A nanobody against an integrase DNA-binding domain

A tryptophan sat in the middle of the site, on a strand bordered by acidic loop residues, with arginines on nearby strands. It belonged to the target, an integrase DNA-binding domain-containing protein from Paracoccaceae, and the binder was a nanobody of 125 residues. All structures and binding effects described here were predicted by computation, and none was measured.

Target sequence: MPKLTKRTIDATEPQVVEFFIWDESIPGFGVRVMPSGRKSFVVQYRAGRRPRRMSLGPSTVLTCDQARTRC

Starting nanobody: QVQLQESGGGLVQPGGSLRLSCAASGFTLSILTMGWFRQAPGKEREFVAASNLRSGSTNYADSVKGRFTISTDNAKNTVYLQMNSLNSGDTAVYYCAAMKGISLSADYDIYYDYWGQGTQVTVSS

Co-folded model of the target and the binder:
């Protein structure tokens, strides 16, 4: 399980607060899971000393591989 | 907002033991993973250990496997690091960290949202 898959993302249930599932093959790549059940691909990286996070797009529009390519 | 406070550091002889503690306070409902990192002078910060607070799964850096044990007290929002068989290579500032997520190994520091101030561990001959 070194990388995110559609199976893992689809099986993930929302919780009362947002949380993230991080990919193991591309450091910084992951999925944000909102309490609503919405899931978005994100990349988290360091710009200098500051961590930053960017949305790549919803999991209903992008596949894991498409989102991974945009990292 | 989450605050992390480490304790338990100090000076120890080679072969000795220490137990580090890290207490989390604030909005701790969001924390799903807690871990320990360390940084020796002149070196990059490195992963030590992590625990998934829901599953209880743990991961350790190869250099500490068999000697260090991470554990948690969920009722107190506290994570511990039991460090046994310490040697000079373990001398470092140890940082507690917390993540609003999960990953299999949990060893990338970029995933951790909250960090403590660090506690010094010194192993002297």
């Amino acid at each position: 399980m070194p990388k995110l898959t559609k199976r893992t993302i689809d099986a993930t249930e929302p919780q009362v607060v947002e949380f993230f599932i991080w990919d193991e093959s591309i450091p910084g790549f992951g999925v944000r899971v909102m309490p609503s059940g919405r899931k978005s691909f994100v990349v988290q990286y360091r710009a200098g000393r500051r961590p930053r996070r960017m949305s790549l797009g919803p999991s209903t529009v992008l596949t894991c591989d498409q989102a991974r390519t945009r990292c | 907002q989450v605050q992390l406070q480490e304790s338990g550091g100090g000076l120890v002889q080679p072969g000795g033991s220490l137990r580090l503690s890290c207490a989390a306070s604030g909005f701790t409902l969001s924390i799903l993973t807690m871990g320990w990192f360390r940084q020796a002078p002149g070196k990059e910060r490195e992963f030590v250990a992590a625990s998934n607070l829901r599953s209880g799964s743990t991961n350790y850096a190869d250099s500490v496997k068999g000697r260090f044990t991470i554990s948690t007290d969920n009722a107190k929002n506290t994570v511990y690091l039991q460090m046994n068989s310490l040697n000079s290579g373990d001398t470092a500032v140890y940082y507690c960290a917390a993540m609003k997520g999960i990953s299999l190994s949990a060893d990338y520091d970029i995933y951790y949202d909250y960090w403590g101030q660090g506690t010094q561990v010194t192993v002297s001959s």

Residues are numbered sequentially along each chain, without an antibody numbering scheme. In the starting model, the binder's CDR3 loop did most of the work. Its Lys100 and Ile102 paired backbone to backbone with the target strand carrying Phe20 and Trp22, while its Asp109 and Asp113 formed salt bridges with target Arg46 and Arg53. Each variant was made from the best design so far, called the incumbent, and compared with it.

The first substitution was Leu104Tyr, and predicted binding worsened. The binder's Leu104, in CDR3, had rested against target Met1 and Glu24, with a backbone hydrogen bond to Glu24. Tyrosine touched the same residues but lost the hydrogen bond, and binder Met99 came away from target Trp22. The larger ring may have shifted the loop in these surroundings. Leucine stayed.

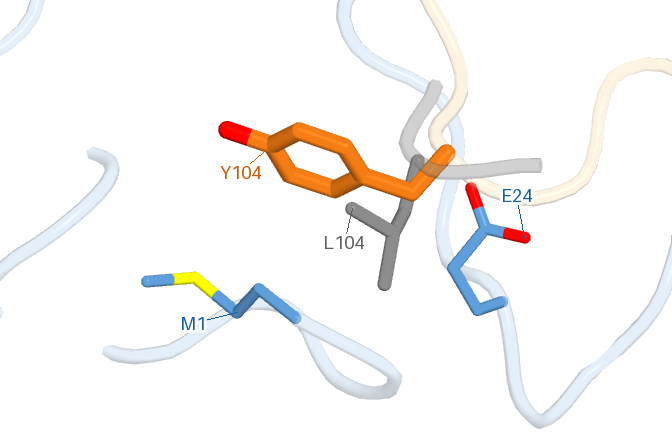
Leu104Tyr beside target Met1 and Glu24, with the old side chain in gray, the new one in orange and target residues in blue. In every panel, a dashed line is a polar contact in that particular model; some don't hold up in repeat predictions, and the text doesn't count them.

The binder with Ile31Leu was predicted to match the incumbent. Neither side chain at this CDR1 position made a lasting contact with the target, so exchanging these isomers had little to act on. The contact between binder Met99 and target Trp22 disappeared here too, suggesting that its loss alone cost little. The substitution was not kept.

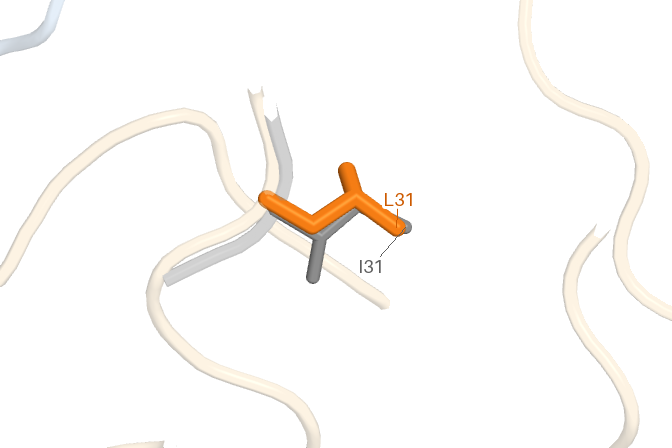
Ile31Leu, with no target residue near enough to be drawn.

For predicted binding, Tyr111Asp was severely detrimental. The binder's Tyr111, in CDR3, had lain against target Trp22, Pro27 and Gly28 and hydrogen bonded to the backbone of Asp23 and Gly28. The variant could not be placed on the target with confidence, so it offered no contacts to compare. Aspartate is short and charged, and it probably suited neither the nonpolar rings nor the nearby acidic residues. The incumbent stood.

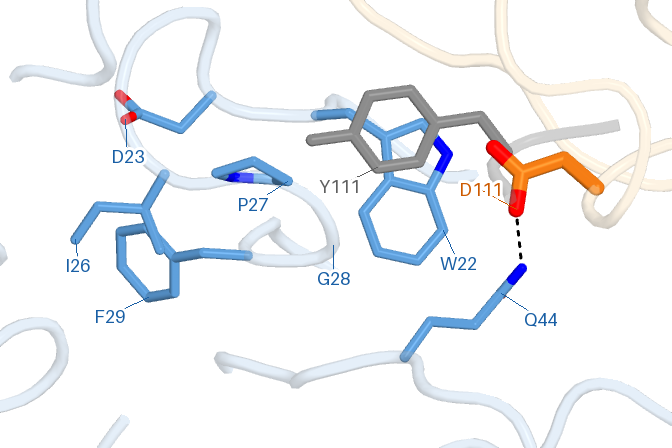
Tyr111Asp among target residues including Trp22, Asp23, Pro27 and Gly28.

With Tyr108Pro, computed binding went down. The binder's Tyr108 had leaned on target Pro27, whereas proline made no steady contact. Binder Ser105 also lost a hydrogen bond to target Glu24, and binder Met99 left Trp22. Proline removes the aromatic surface and restricts the backbone, and either could have unsettled this part of CDR3. It was discarded.

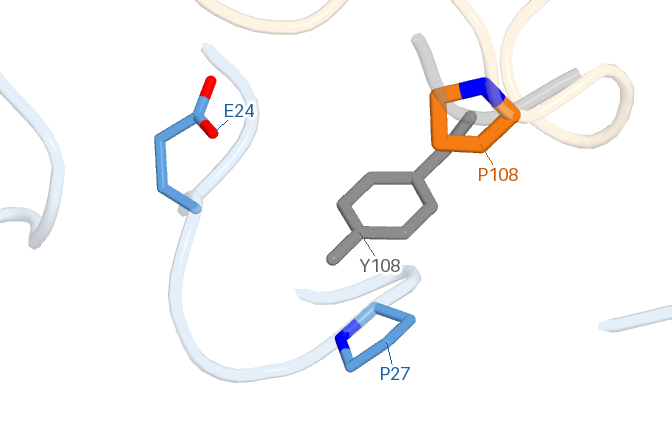
Tyr108Pro with target Glu24 and Pro27.

Next came Ala106Asn, under which predicted binding worsened sharply. The binder's Ala106 had only grazed target Glu24, yet the asparagine variant yielded no reliable model of the complex. So slight a contact did not explain so large an effect, and alanine was retained.

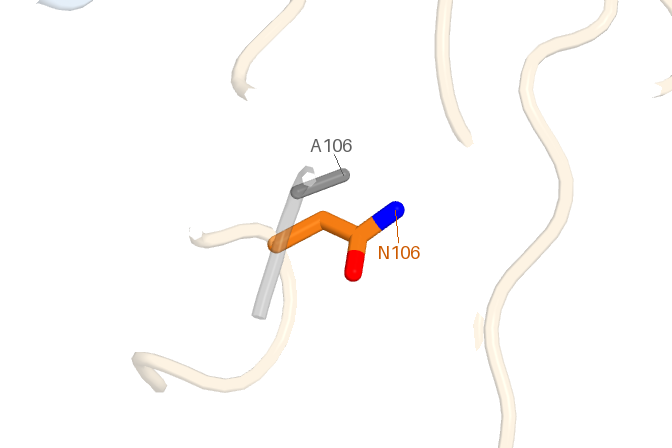
Ala106Asn, with no target residue within drawing range.

The binder with Asp109Asn and Asp113Thr together was predicted to underperform the incumbent by a wide margin. These CDR3 aspartates had formed salt bridges with target Arg46 and Arg53, respectively, and without them the binder's position became uncertain. Asparagine and threonine can hydrogen bond, but neither offsets an arginine's charge. That loss was a plausible cause, although this variant could not apportion the blame. Both aspartates remained.

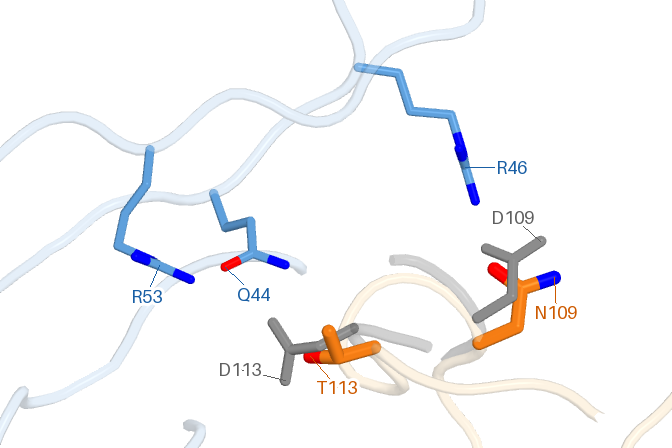
Asp109Asn and Asp113Thr near target Gln44, Arg46 and Arg53.

For modelled binding, Leu104Ile was neutral. Isoleucine kept the binder's contact and backbone hydrogen bond with target Glu24, and touched Pro2 where leucine had touched Met1. One nonpolar contact at the target's N-terminus seemed to have been traded for a similar one. The incumbent was unchanged.

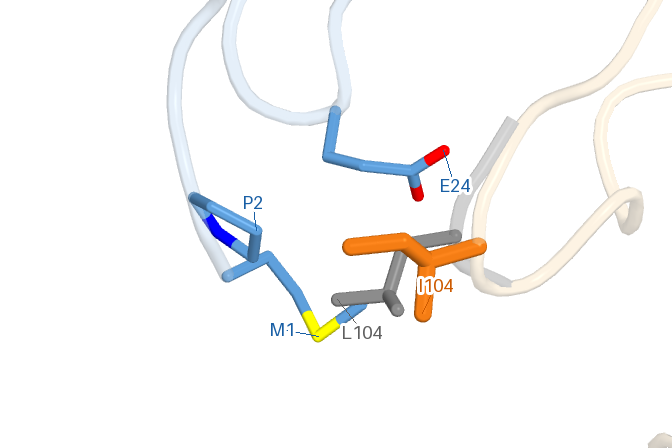
Leu104Ile beside target Met1, Pro2 and Glu24.

With Asp113Ala alone, predicted binding went down steeply. Alanine could not replace the binder's salt bridge to target Arg53, and no dependable placement emerged. Changing position 113 was thus enough to disrupt the starting model even with Asp109 intact, probably because its negative charge was needed. Aspartate stayed.

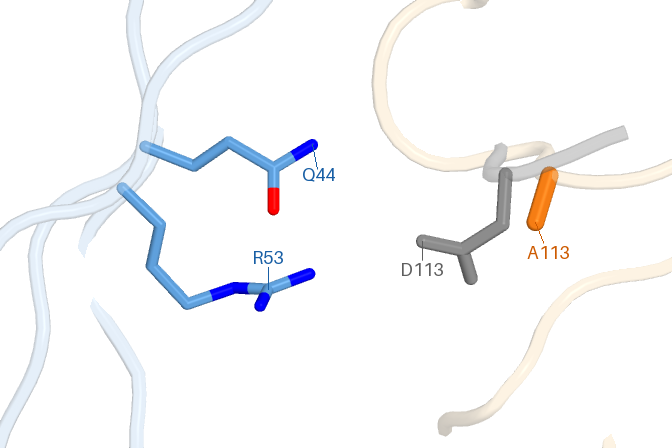
Asp113Ala near target Gln44 and Arg53.

The following variant combined Lys100Arg with Asp107Arg, and predicted binding improved. The binder's Arg100 did what lysine had done: it formed a salt bridge with target Glu18, lay against Phe20 and paired with its backbone, and remained close to the like-charged Arg53. At binder position 107, an aspartate uncomfortably near target Glu24 became an arginine that only brushed it. The loop also rearranged, with binder Ser103 and Tyr108 meeting Glu24 and the backbone of Ala106 hydrogen bonding to it, while Leu104 let go of Met1 and Glu24. Relief of charge repulsion was a reasonable explanation, but neither substitution was tested alone. Both were carried forward in the new incumbent.

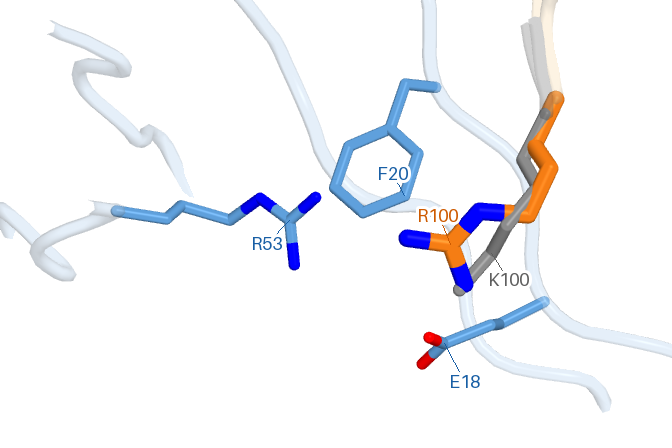
Lys100Arg with target Glu18, Phe20 and Arg53.

The binder with Tyr108Phe was expected to bind about as well as this incumbent. Phenylalanine kept tyrosine's contact with target Glu24 and also reached Pro27. Binder Leu104 returned to Met1 and Glu24, while Ser103 and Ala106 gave up contacts with Glu24. The tyrosine hydroxyl appeared dispensable as long as the ring remained. With no gain, the substitution was set aside.

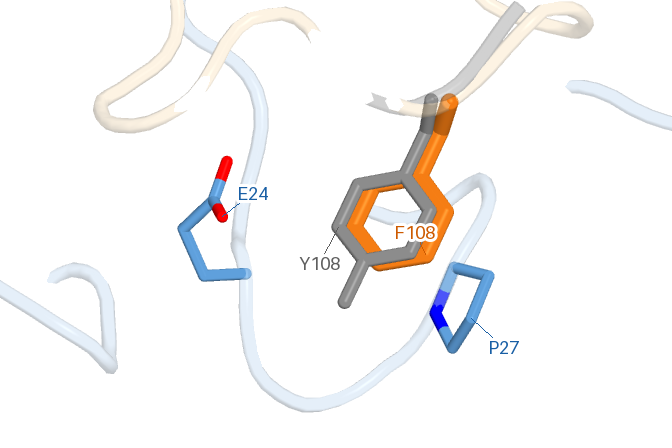
Tyr108Phe next to target Glu24 and Pro27.

For predicted binding, Tyr108His was detrimental. Histidine touched target Pro27 but no longer Glu24. The neighboring binder residues shifted much as they had with phenylalanine, so those shifts were unlikely to account for the decline. Taken with the proline result, this suggested that position 108 preferred a large, hydrophobic aromatic ring to a smaller or more polar one. Tyrosine was retained.

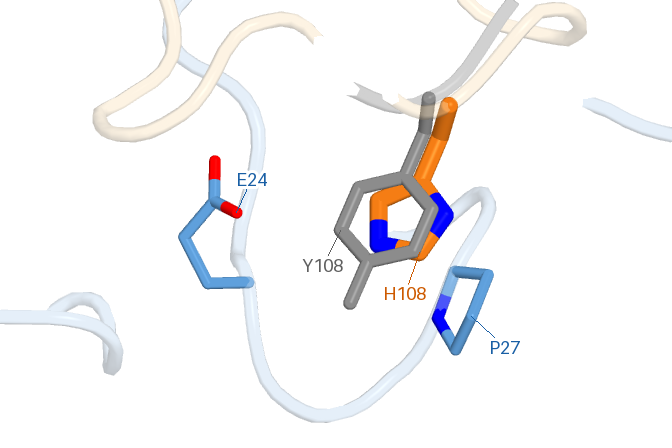
Tyr108His next to target Glu24 and Pro27.

Leu104Tyr was tried again, now alongside Arg100 and Arg107, and computed binding went up. In this incumbent the binder's Leu104 touched only target Pro2, whereas tyrosine spanned Met1, Pro2 and Glu24. The salt bridge between binder Asp109 and target Arg46, which had lapsed, also returned. Earlier, tyrosine had cost a backbone hydrogen bond, but here that bond was already gone, so the ring may have added surface without the same penalty. The effect of a substitution evidently depended on the rest of the loop. Tyr104 joined the incumbent.

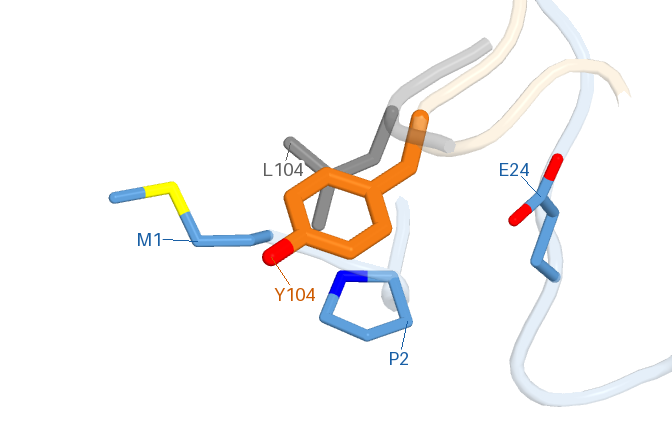
Leu104Tyr beside target Met1, Pro2 and Glu24.

Another variant paired Arg100Glu with Ile110Phe, and predicted binding worsened greatly. The binder's Glu100 kept the backbone pairing with target Phe20 but lost the packing against it and the salt bridge to Glu18, whose charge it now shared. Binder Ile110 had nestled against target Gln44, Tyr45 and Arg46. Phenylalanine kept the backbone hydrogen bond to Gln44 but lay against Pro27 and Gly28 instead, perhaps because it did not fit the original space. Binder Met99 also left Trp22. Either substitution could have done the damage, and neither was kept.

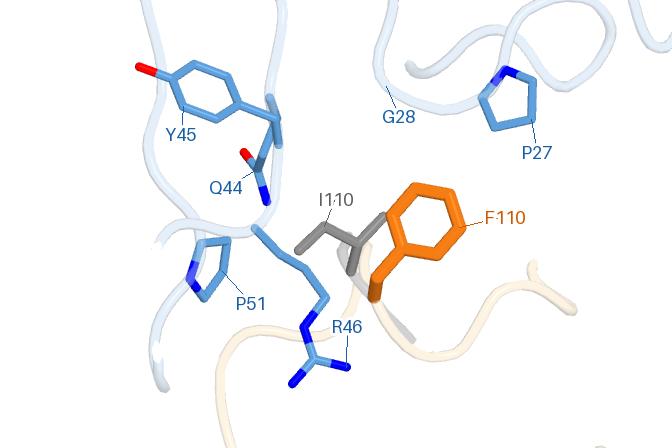
Ile110Phe among target Pro27, Gly28, Gln44, Tyr45, Arg46 and Pro51.

The binder with Ala106Met matched the incumbent in predicted binding. Its backbone hydrogen bond to target Glu24 persisted, the longer side chain added no contact, and binder Leu29 in CDR1 lost touch with target Val16. Since methionine was tolerated, bulk alone seemed a poor explanation for the asparagine result, although the background had changed in between. Alanine stayed.

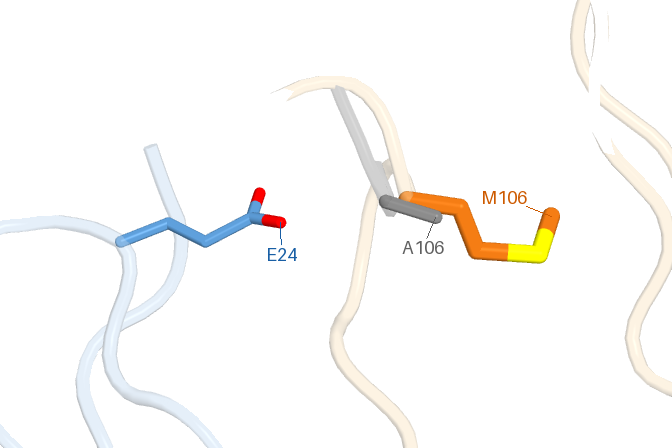
Ala106Met near target Glu24.

For computed binding, Arg100Ser with Tyr108Lys was strongly detrimental. The binder's Arg100 had engaged target Glu18 and Phe20, and its Tyr108 had covered Glu24 and Pro27. The variant had no trustworthy bound model. Serine lacks arginine's reach and charge, and lysine lacks tyrosine's ring, so both changes fitted earlier patterns, though their effects could not be separated. The incumbent stood.

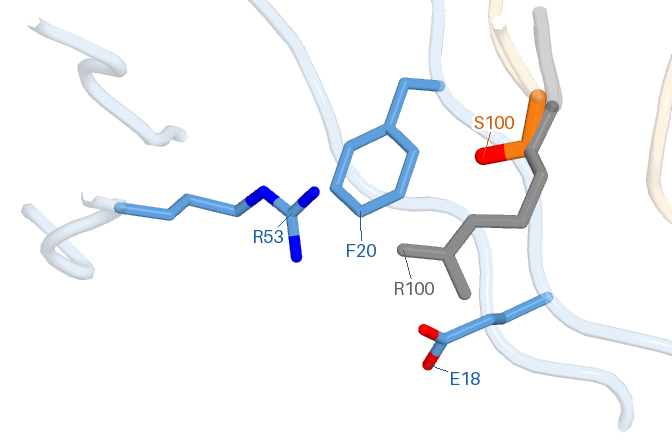
Arg100Ser with target Glu18, Phe20 and Arg53.

With Tyr111Gln, predicted binding went up. The binder's tyrosine had touched target Trp22 and Gly28 and hydrogen bonded to the backbone of Asp23 and Gly28. Glutamine kept the Trp22 contact, lay against Pro27 and hydrogen bonded to the Pro27 backbone instead. Binder Ile110 also reached Pro27, while Ser103 lost its hold on Glu24 and Tyr104 left Met1. This mix of gains and losses did not fully explain the improvement. Like tyrosine and unlike aspartate, however, glutamine is uncharged and can donate a hydrogen bond to a backbone carbonyl, which may be what the position required. Gln111 was carried forward.

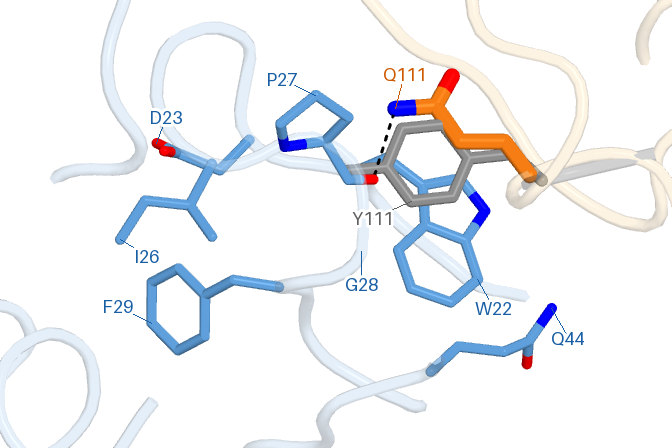
Tyr111Gln among target residues including Trp22, Asp23, Pro27 and Gly28.

That variant was the best overall, carrying Lys100Arg, Leu104Tyr, Asp107Arg and Tyr111Gln. It was predicted to bind far better than the starting nanobody, and its interface was modelled with confidence.

Final nanobody: QVQLQESGGGLVQPGGSLRLSCAASGFTLSILTMGWFRQAPGKEREFVAASNLRSGSTNYADSVKGRFTISTDNAKNTVYLQMNSLNSGDTAVYYCAAMRGISYSARYDIQYDYWGQGTQVTVSS

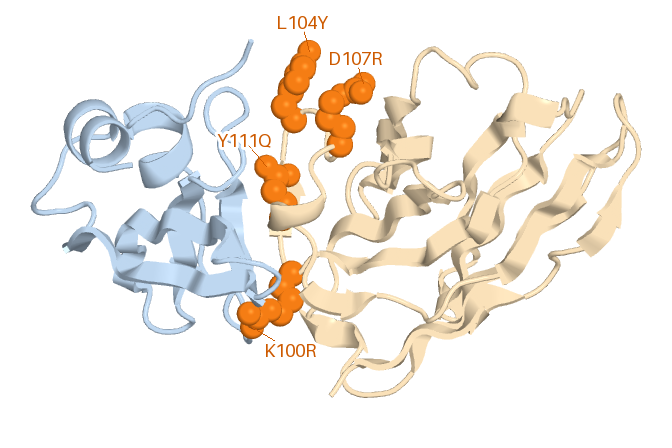
The whole final complex, with the target in pale blue, the binder in pale orange and the side chains that differ from the start as orange spheres.

For this target, the predictions favored a CDR3 that paired through the backbone of positions 100 and 102 with target Phe20 and Trp22, supported by nonpolar CDR1 residues against target Val16, Val17 and Phe19. They favored a long, positive side chain at binder position 100 for target Glu18, tyrosine or phenylalanine at 108 for Pro27, and an uncharged hydrogen-bond donor at 111 beside Trp22, with glutamine the best tried. Near target Glu24, the preferred designs kept the hydrogen bonds of binder Ser105 and had arginine in place of aspartate at 107, while tyrosine at 104 helped only once Arg100 and Arg107 were present. Binder Asp109 and Ile110 held the strand around target Arg46, though neither was varied alone. Asp113 also appeared worth keeping, even though its salt bridge to target Arg53 was absent from the final model. The predictions argued against aspartate at 111, proline or histidine at 108, asparagine at 106 and removing the charge at 113, and, less directly, against giving up the positive charge at 100.